The target is a phosphopantetheine binding protein from Actinomycetes, possibly a single domain of it: MQPRTVDDVPTVIAQEMGRVLSGDPLDLHRDFFLAGGDSVRAVELITRLGERFSDGTEEASARLCSALLLAVFEDATPEALAAVVREHL

The starting design is a 92-residue minibinder: SEEFFEYMLILFERMIKALKNGDKEIFRELRREVLDQAEEYKEKHKDDGDEEIRKKMFKMEYFADALEFAEENGILSDELLEKMFERVERLL

Predicted structure:
């Protein structure tokens, strides 16, 4: 289910991170890699977020995935990735 | 060490050149080397409590897999490659 407001986005990302790590949703400031993530799971996460937050068009999904690929270098927390997702909503 | 991170940047630059040239076999070999080097460095420093070093190591492995993901999914562009290299260079 897509969030209805920008305030829901970090919570959804934390839930998706938890699913990728087979655990509970991450704290909104918790780094994905320090929480047990790795490169393969990060790529899986990006795929899930691209599917969840795009409007179903291939172009929108590609732009969001490209932005998320870059964002993970900077700060791989739910809150930081949410800022990127919000820019693409 | 500083020498390790400089070597990794050289490997990353070569990976990008391989992708731009369409040299998939060379890209795959370089990706394997990055992953092997990152794993070896992590093993040597597994008792080091420095979170920033650990994050750097994960992100270097991520750089290699992110490039492969982007190529496989048809989202590579010269702009994305430039931005990805800028990010990893700043990280190291």
């Amino acid at each position: 289910m897509q969030p209805r407001t920008v305030d829901d986005v970090p919570t959804v990302i934390a839930q998706e991170m938890g699913r990728v790590l087979s655990g509970d949703p991450l704290d909104l400031h918790r780094d994905f890699f320090l929480a047990g993530g790795d490169s393969v799971r990060a790529v899986e996460l990006i795929t899930r977020l691209g599917e969840r937050f795009s409007d179903g068009t291939e172009e929108a999904s590609a732009r969001l995935c490209s932005a998320l690929l870059l964002a993970v270098f900077e700060d791989a927390t739910p809150e930081a990735l949410a800022a990127v997702v919000r820019e693409h909503l | 060490s500083e020498e390790f991170f400089e070597y990794m940047l050289i490997l990353f630059e070569r990976m990008i050149k391989a992708l731009k040239n369409g040299d998939k076999e060379i890209f795959r070999e370089l990706r394997r080397e990055v992953l092997d080097q990152a794993e070896e460095y992590k093993e040597k420093h597994k008792d080091d409590g420095d979170e920033e070093i650990r994050k750097k190591m994960f992100k270097m492995e991520y750089f290699a897999d992110a490039l492969e993901f982007a190529e496989e999914n048809g989202i590579l562009s010269d702009e994305l490659l430039e931005k990805m290299f800028e990010r990893v260079e700043r990280l190291l």

The site is mostly helical. On the target, Phe33, Ala42, Val43, Ile46, Leu69, Leu70, Val72 and Phe73 form a hydrophobic surface, accompanied by the polar Asp31, Ser39 and Glu74. The binder faces it with its third and fourth helices and the loop between them. All structures and outcomes here are computed rather than measured, so even plausible effects remain predictions. Each variant is made from, and compared with, the best design so far, which I call the incumbent.

## Variant 1: I75P

I75P is expected to reduce affinity sharply. The binder's Ile75 sits in the connecting loop and rests against target Ala62, whereas proline only grazes target Ala62 and Ser66. Proline has less reach and restricts the backbone, so the cost may come from lost packing, a distorted loop, or both. The starting design stays the incumbent.

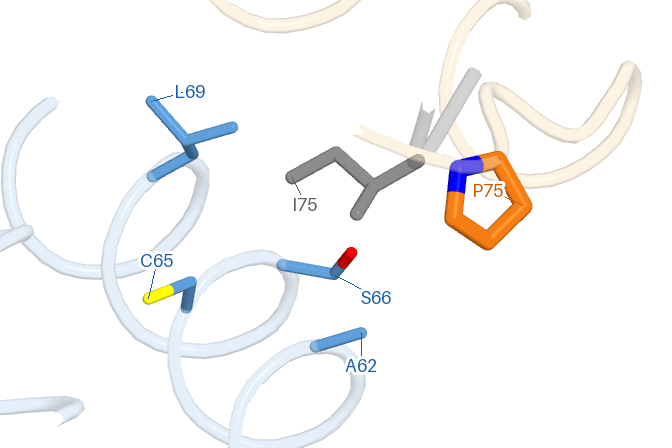
I75P beside target Ala62, Cys65, Ser66 and Leu69, with the old side chain gray, the new one orange and the target's residues blue. Only one of the repeated predictions is pictured each time, with dashes for its possible hydrogen bonds; the text goes by what most predictions agree on, which may be fewer bonds.

## Variant 2: E52Q/E61D

With E52Q/E61D, the design is predicted to bind better and becomes the incumbent. Both positions are in binder helix 3. Residue 52 has no lasting target contact before or after, and residue 61 only brushes target Ser39 at either length. Binder Tyr62 even loses its packing against target Leu69, so the contacts do not explain the gain. E52Q removes a negative charge, which might suit this acidic target, but the pair cannot show which mutation matters.

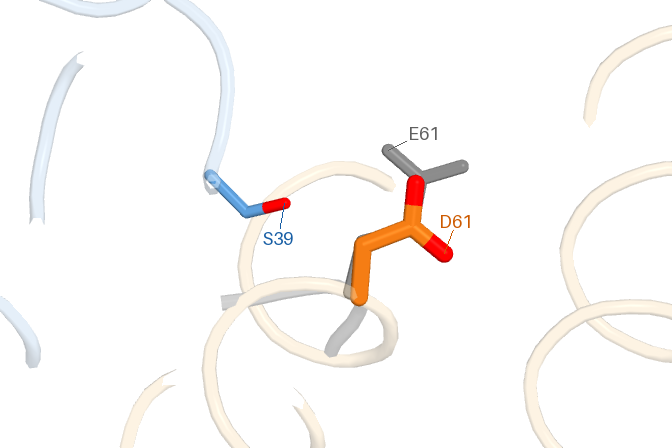
E61D next to target Ser39.

## Variant 3: K59L

The modelled interaction gets stronger with K59L, which is carried forward alongside E52Q/E61D. In helix 3, binder Lys59 hydrogen-bonds to the backbone of target Phe73; leucine trades that bond for nonpolar contact with the same residue. Nearby, binder Lys55 gains a salt bridge to target Asp31, and binder Phe58 reaches target Asp38 and Ser39. In exchange, binder Tyr62 leaves target Phe33 and binder Val88 leaves target Phe73. A charge is costly to shield from water, so an uncharged residue plausibly fits better beside this aromatic patch.

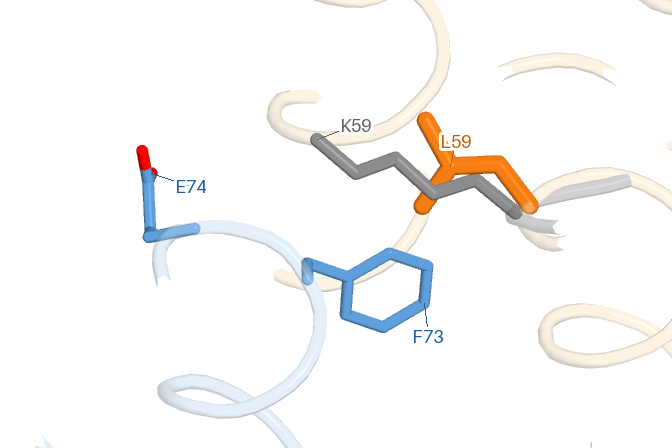
K59L with target Phe73 and Glu74.

## Variant 4: L91H

L91H leaves predicted binding essentially unchanged and is not adopted. At the end of binder helix 4, Leu91 lies against target Phe73. Histidine instead contacts target Glu74 and hydrogen-bonds to it, while binder Val88 picks up contact with target Phe73. This looks like an even trade, perhaps because a hydrogen bond at the rim has to compete with water.

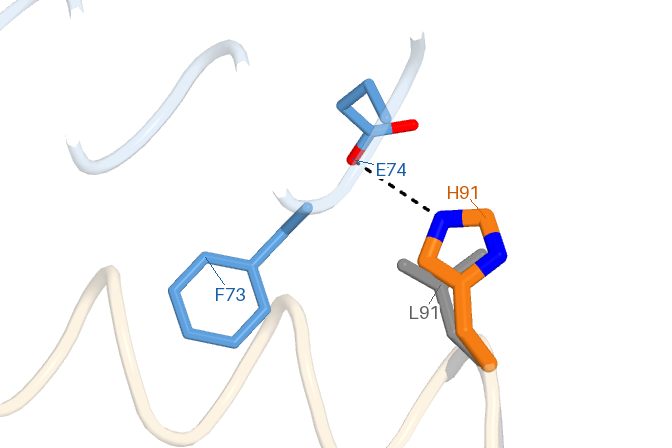
L91H near target Phe73 and Glu74.

## Variant 5: Y62V

Y62V is far inferior by the score. In the incumbent, Tyr62 projects from helix 3 to touch target Ser39, Ala42, Ile46, Leu69, Val72 and Phe73, and it hydrogen-bonds to the backbone of that leucine. With valine, the binder cannot be placed reliably, so there are no new contacts to read. A short, branched side chain presumably cannot fill the ring's space, and it has no hydroxyl to offer.

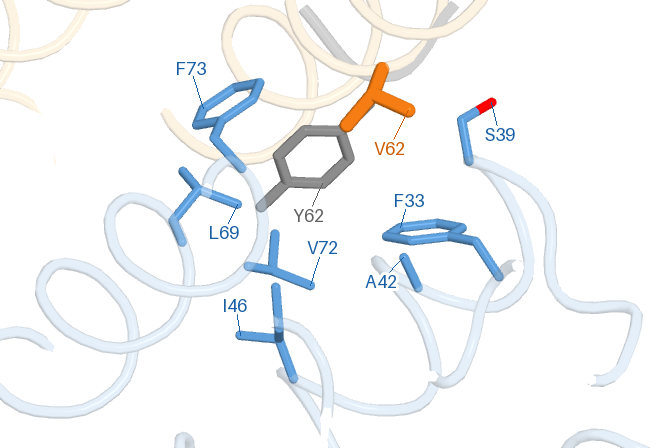
Y62V among target Phe33, Ser39, Ala42, Ile46, Leu69, Val72 and Phe73.

## Variant 6: D61E

D61E, which restores the original glutamate, makes no appreciable difference to predicted affinity. Either acid at this binder position only skims target Ser39. Aspartate therefore seems unnecessary in the present background, which hints, without proving it, that E52Q mattered more in variant 2. The incumbent keeps Asp61.

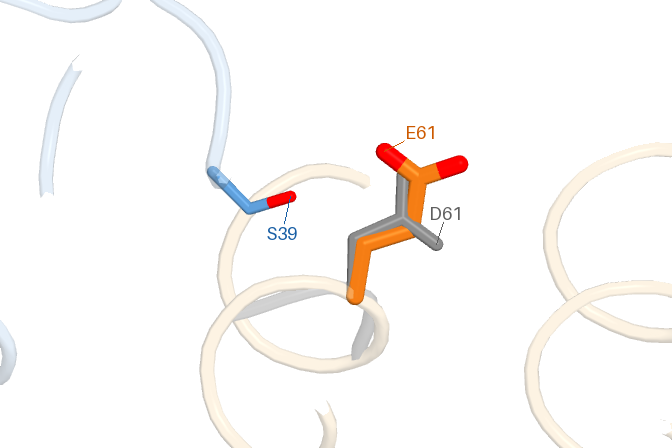
D61E beside target Ser39.

## Variant 7: A70K

A70K is predicted to bind much worse. Binder Ala70, in helix 3, makes glancing contact with target Leu69, and lysine finds no steady partner. Contacts shift elsewhere too: binder Phe58 comes off target Asp38, Ser39 and Val72, while binder Leu80 meets target Ser66. My inference is that a long, charged side chain fits poorly here and disturbs how the helices sit on the target.

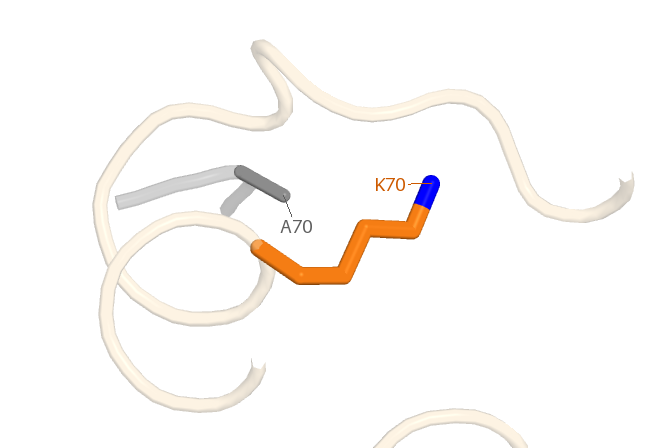
A70K, with the old binder laid onto the new pose and no target residue close enough to draw.

## Variant 8: F69M

With F69M, the modelled interaction is about as strong as before. Binder Phe69, in helix 3, covers target Val43, Ile46 and Leu69, and methionine covers the same residues. This aliphatic patch apparently accepts a sizeable hydrophobic side chain with or without a ring. The incumbent retains phenylalanine.

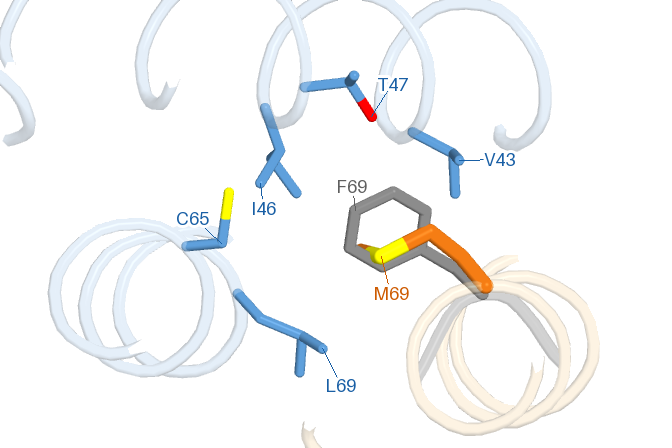
F69M facing target Val43, Ile46, Thr47, Cys65 and Leu69.

## Variant 9: Y62A

Y62A makes the modelled interaction much weaker. Alanine at this binder position keeps only the contact with target Phe73, giving up the rest of tyrosine's packing and the hydrogen bond to target Leu69. Since alanine is very comfortable in a helix, poor helix formation is an unlikely explanation. The missing ring and hydroxyl are the likelier cause, as they may be for valine.

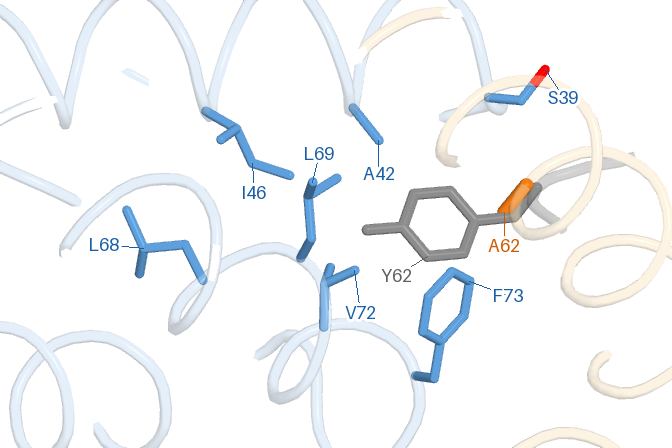
Y62A with target Ser39, Ala42, Ile46, Leu68, Leu69, Val72 and Phe73.

## Variant 10: F58N

F58N is level with the incumbent by the score and is not kept. From helix 3, binder Phe58 lies across target Phe33, Asp38, Ser39 and Val72. Asparagine retains target Phe33 and Asp38 and adds a hydrogen bond to the backbone of target Gly37, while binder Leu59 gains contact with target Phe33. This partly polar stretch of the target seems to let an amide compensate for lost aromatic surface.

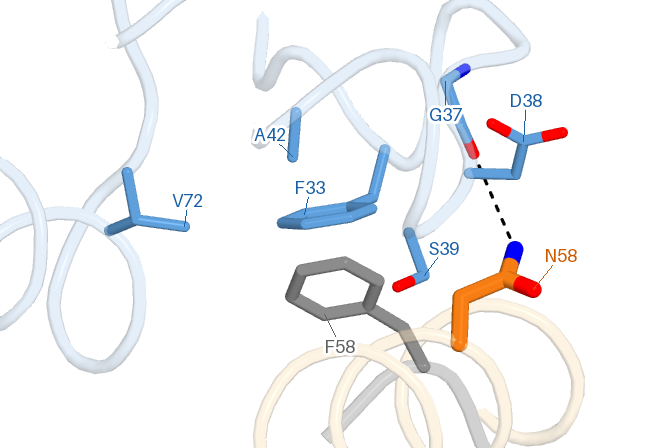
F58N near target Phe33, Gly37, Asp38, Ser39 and Val72.

## Variant 11: F58N/F63L

F58N/F63L is expected to reduce affinity greatly. Binder position 63, in helix 3, touches target Phe73 as either phenylalanine or leucine. However, binder Met84 loses that same partner, and binder Asn58 now only grazes the target, without its hydrogen bond. Because F58N alone is neutral, suspicion falls on F63L or on the combination. The ring at position 63 may brace the binder's surface around target Phe73.

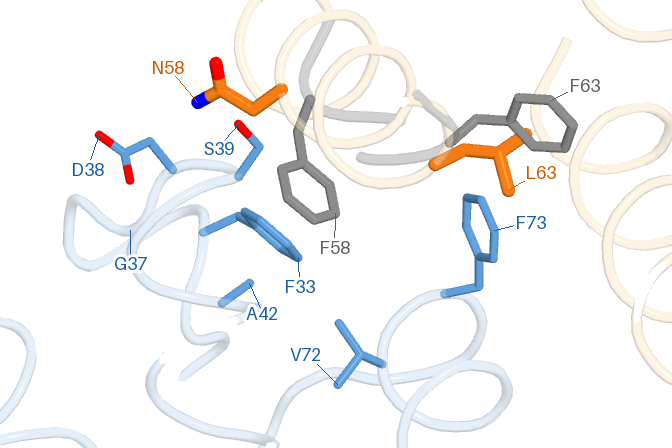
F58N/F63L with target Phe33, Gly37, Ser39, Val72 and Phe73.

## Variant 12: Y62V/L91H

Predicted binding is far worse for Y62V/L91H. No trustworthy complex emerges, so I cannot say whether binder His91 still reaches target Glu74. The result matches Y62V alone, suggesting that histidine at the rim cannot make up for the tyrosine's broad contact with the target's hydrophobic surface.

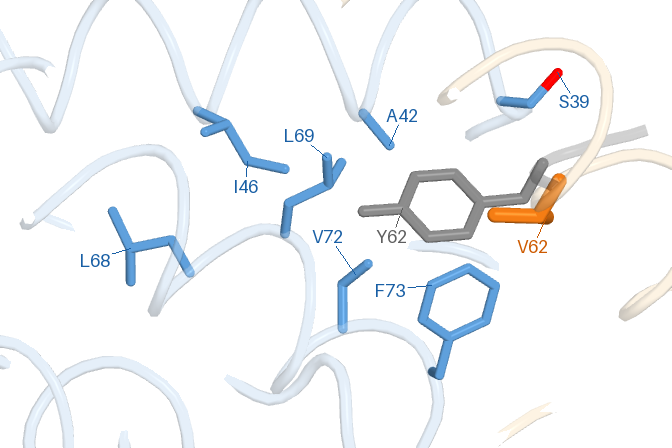
The Y62V mutation amid target Ser39, Ala42, Ile46, Leu69, Val72 and Phe73.

## Variant 13: F58N/K83G

F58N/K83G is expected to leave affinity about where it is, and the incumbent stands. Binder Asn58 hydrogen-bonds to the backbone of target Gly37, as it does in variant 10. In helix 4, binder Lys83 leans on target Leu70, a contact that almost disappears with glycine. That contact seems dispensable here, and even glycine's usual cost to a helix does not show.

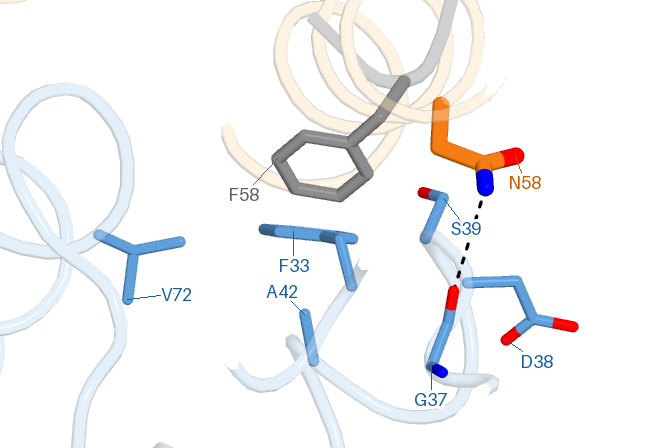
The F58N mutation beside target Phe33, Gly37, Asp38 and Ser39.

## Variant 14: Y62V/I75P

By the score, Y62V/I75P is greatly inferior. It removes both the binder's central tyrosine and the loop isoleucine that rests on target Ala62 and Cys65, and the binder's placement becomes too uncertain to interpret. Each mutation is strongly unfavorable alone, so both probably contribute.

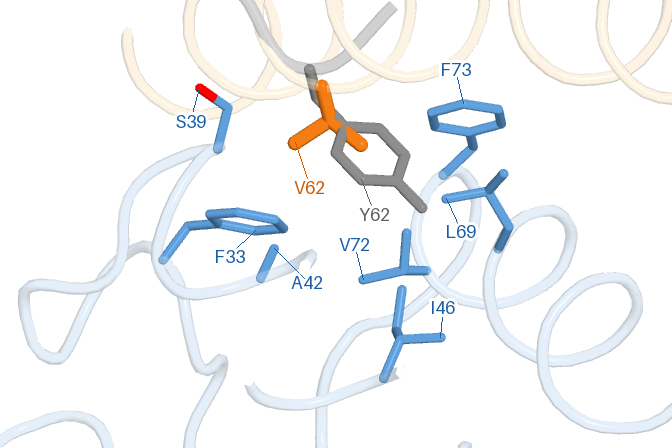
The Y62V mutation with target Phe33, Ala42, Ile46, Leu69, Val72 and Phe73.

## Variant 15: A70R/R87Y

A70R/R87Y is predicted to bind far worse, with no dependable model of the complex. In the incumbent, Arg87 of helix 4 lies against target Phe73 and forms a salt bridge with target Glu74, which tyrosine cannot reproduce. But A70R also puts a long, charged residue where lysine fared badly. That could be enough by itself, so the importance of the salt bridge remains open.

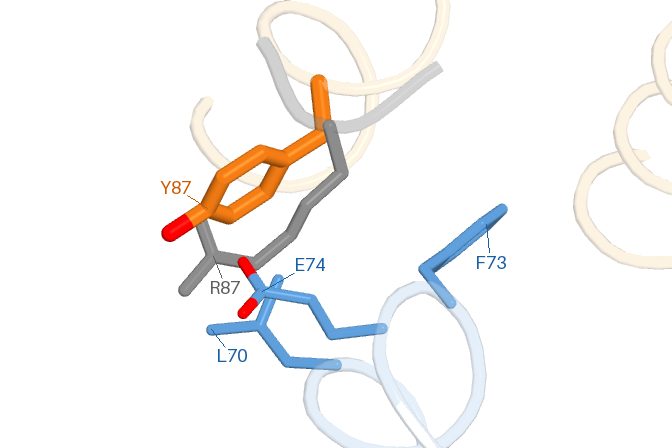
The R87Y mutation near target Leu70, Phe73 and Glu74.

## Variant 16: M84I

M84I has no clear effect on predicted affinity and is not adopted. Binder Met84, in helix 4, contacts target Phe73; isoleucine keeps that contact and also reaches target Leu69. Both side chains appear to suit this nonpolar surface, and touching additional residues does not necessarily improve a design.

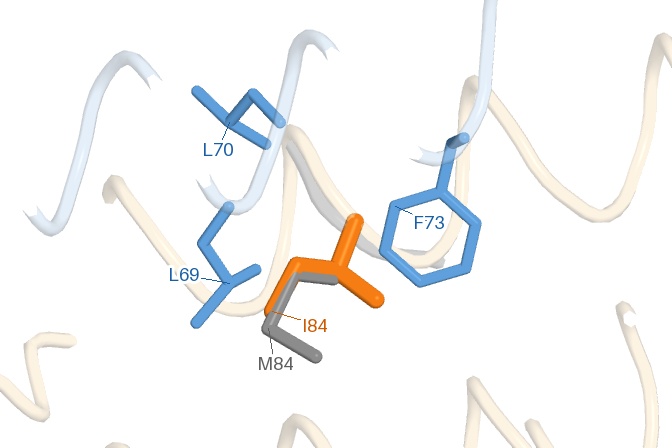
M84I against target Leu69, Leu70 and Phe73.

## Variant 17: D65E/A66L

The modelled interaction gets much weaker with D65E/A66L. In helix 3, binder Asp65 hydrogen-bonds to target Ser39, and the longer glutamate keeps the contact but loses the bond. Binder Ala66 touches target Leu69, while leucine also reaches target Phe73. Meanwhile, binder Phe69 loses target Ile46 and binder Ile75 loses target Cys65. The added bulk may push the surfaces apart, or the lost hydrogen bond may be responsible; this pair cannot separate the two.

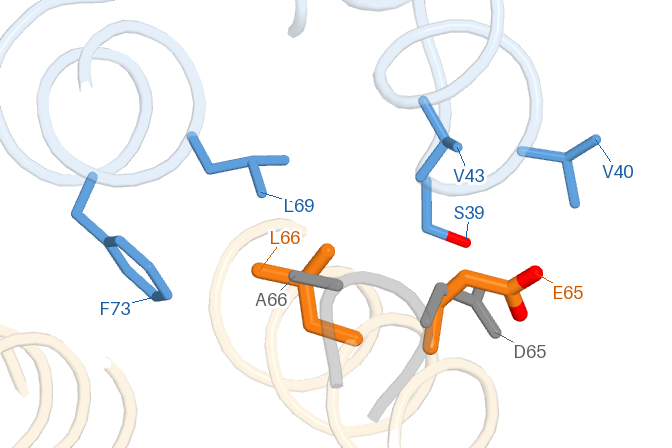
D65E/A66L with target Ser39, Val40, Val43, Leu69 and Phe73.

## Variant 18: R54K/L59T

R54K/L59T roughly ties with the incumbent by the score and is not kept. In helix 3, binder Lys54 settles against target Leu34, which arginine only brushes. Binder Thr59 preserves leucine's contact with target Phe73, although binder Phe58 loses much of its packing. Unless the two mutations offset each other, the earlier K59L gain may owe more to removing lysine than to leucine specifically.

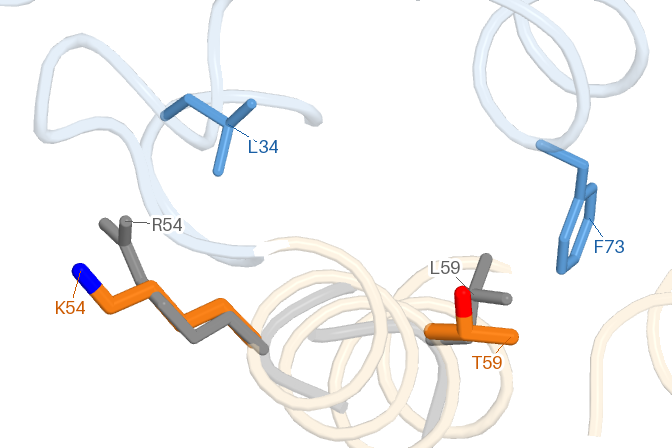
R54K/L59T beside target Leu34 and Phe73.

## Variant 19: Y62L/M84V

Y62L/M84V is expected to reduce affinity severely. Binder Leu62 touches target Phe33, Ser39, Val72 and Phe73, but misses target Ala42, Ile46 and Leu69 and cannot make tyrosine's hydrogen bond. Binder Val84 keeps target Phe73 and adds target Leu70. Given the other results at position 62 and the tolerance of M84I, Y62L is the likelier cause, though neither mutation is tested alone.

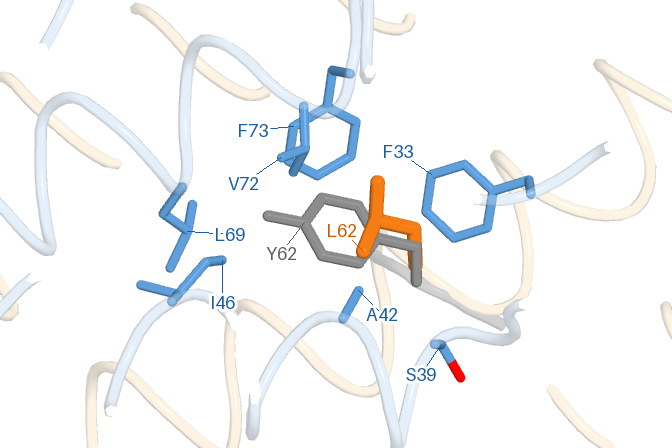
The Y62L mutation among target Phe33, Ser39, Ala42, Ile46, Leu69, Val72 and Phe73.

## The final design and what the target wants

The best design is variant 3, carrying E52Q/K59L/E61D: SEEFFEYMLILFERMIKALKNGDKEIFRELRREVLDQAEEYKEKHKDDGDEQIRKKMFLMDYFADALEFAEENGILSDELLEKMFERVERLL

It is predicted to bind far better than the start, and its interface is modelled with confidence.

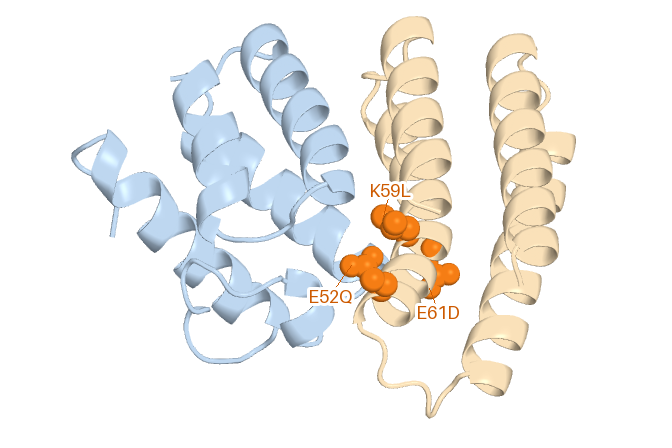
The final complex, with the target pale blue, the binder pale orange and the E52Q/K59L/E61D side chains as orange spheres.

Above all, the predictions favor tyrosine at binder position 62, where it spans the target's hydrophobic surface and hydrogen-bonds to the backbone of target Leu69. Every variant with a smaller aliphatic residue there fares much worse, although the roles of ring and hydroxyl are not separated.

Around it, the favored binder surrounds target Phe73 with Leu59, Phe63, Met84 and Leu91. Position 59 appears to prefer an uncharged side chain, and position 63 is safest left aromatic. There is more freedom at 84, which accepts methionine or isoleucine, and at 69, which accepts phenylalanine or methionine. Binder positions 58, 61, 83 and 91 also tolerate some change. The final model keeps binder Asp65 hydrogen-bonded to target Ser39, binder Lys55 paired with target Asp31, and binder Arg87 and Arg90 paired with target Glu74, though none of these is tested in isolation.

The predictions argue against shrinking binder Tyr62, putting proline at loop position 75, replacing Ala70 with a long, positively charged residue, or enlarging positions 65 and 66 together.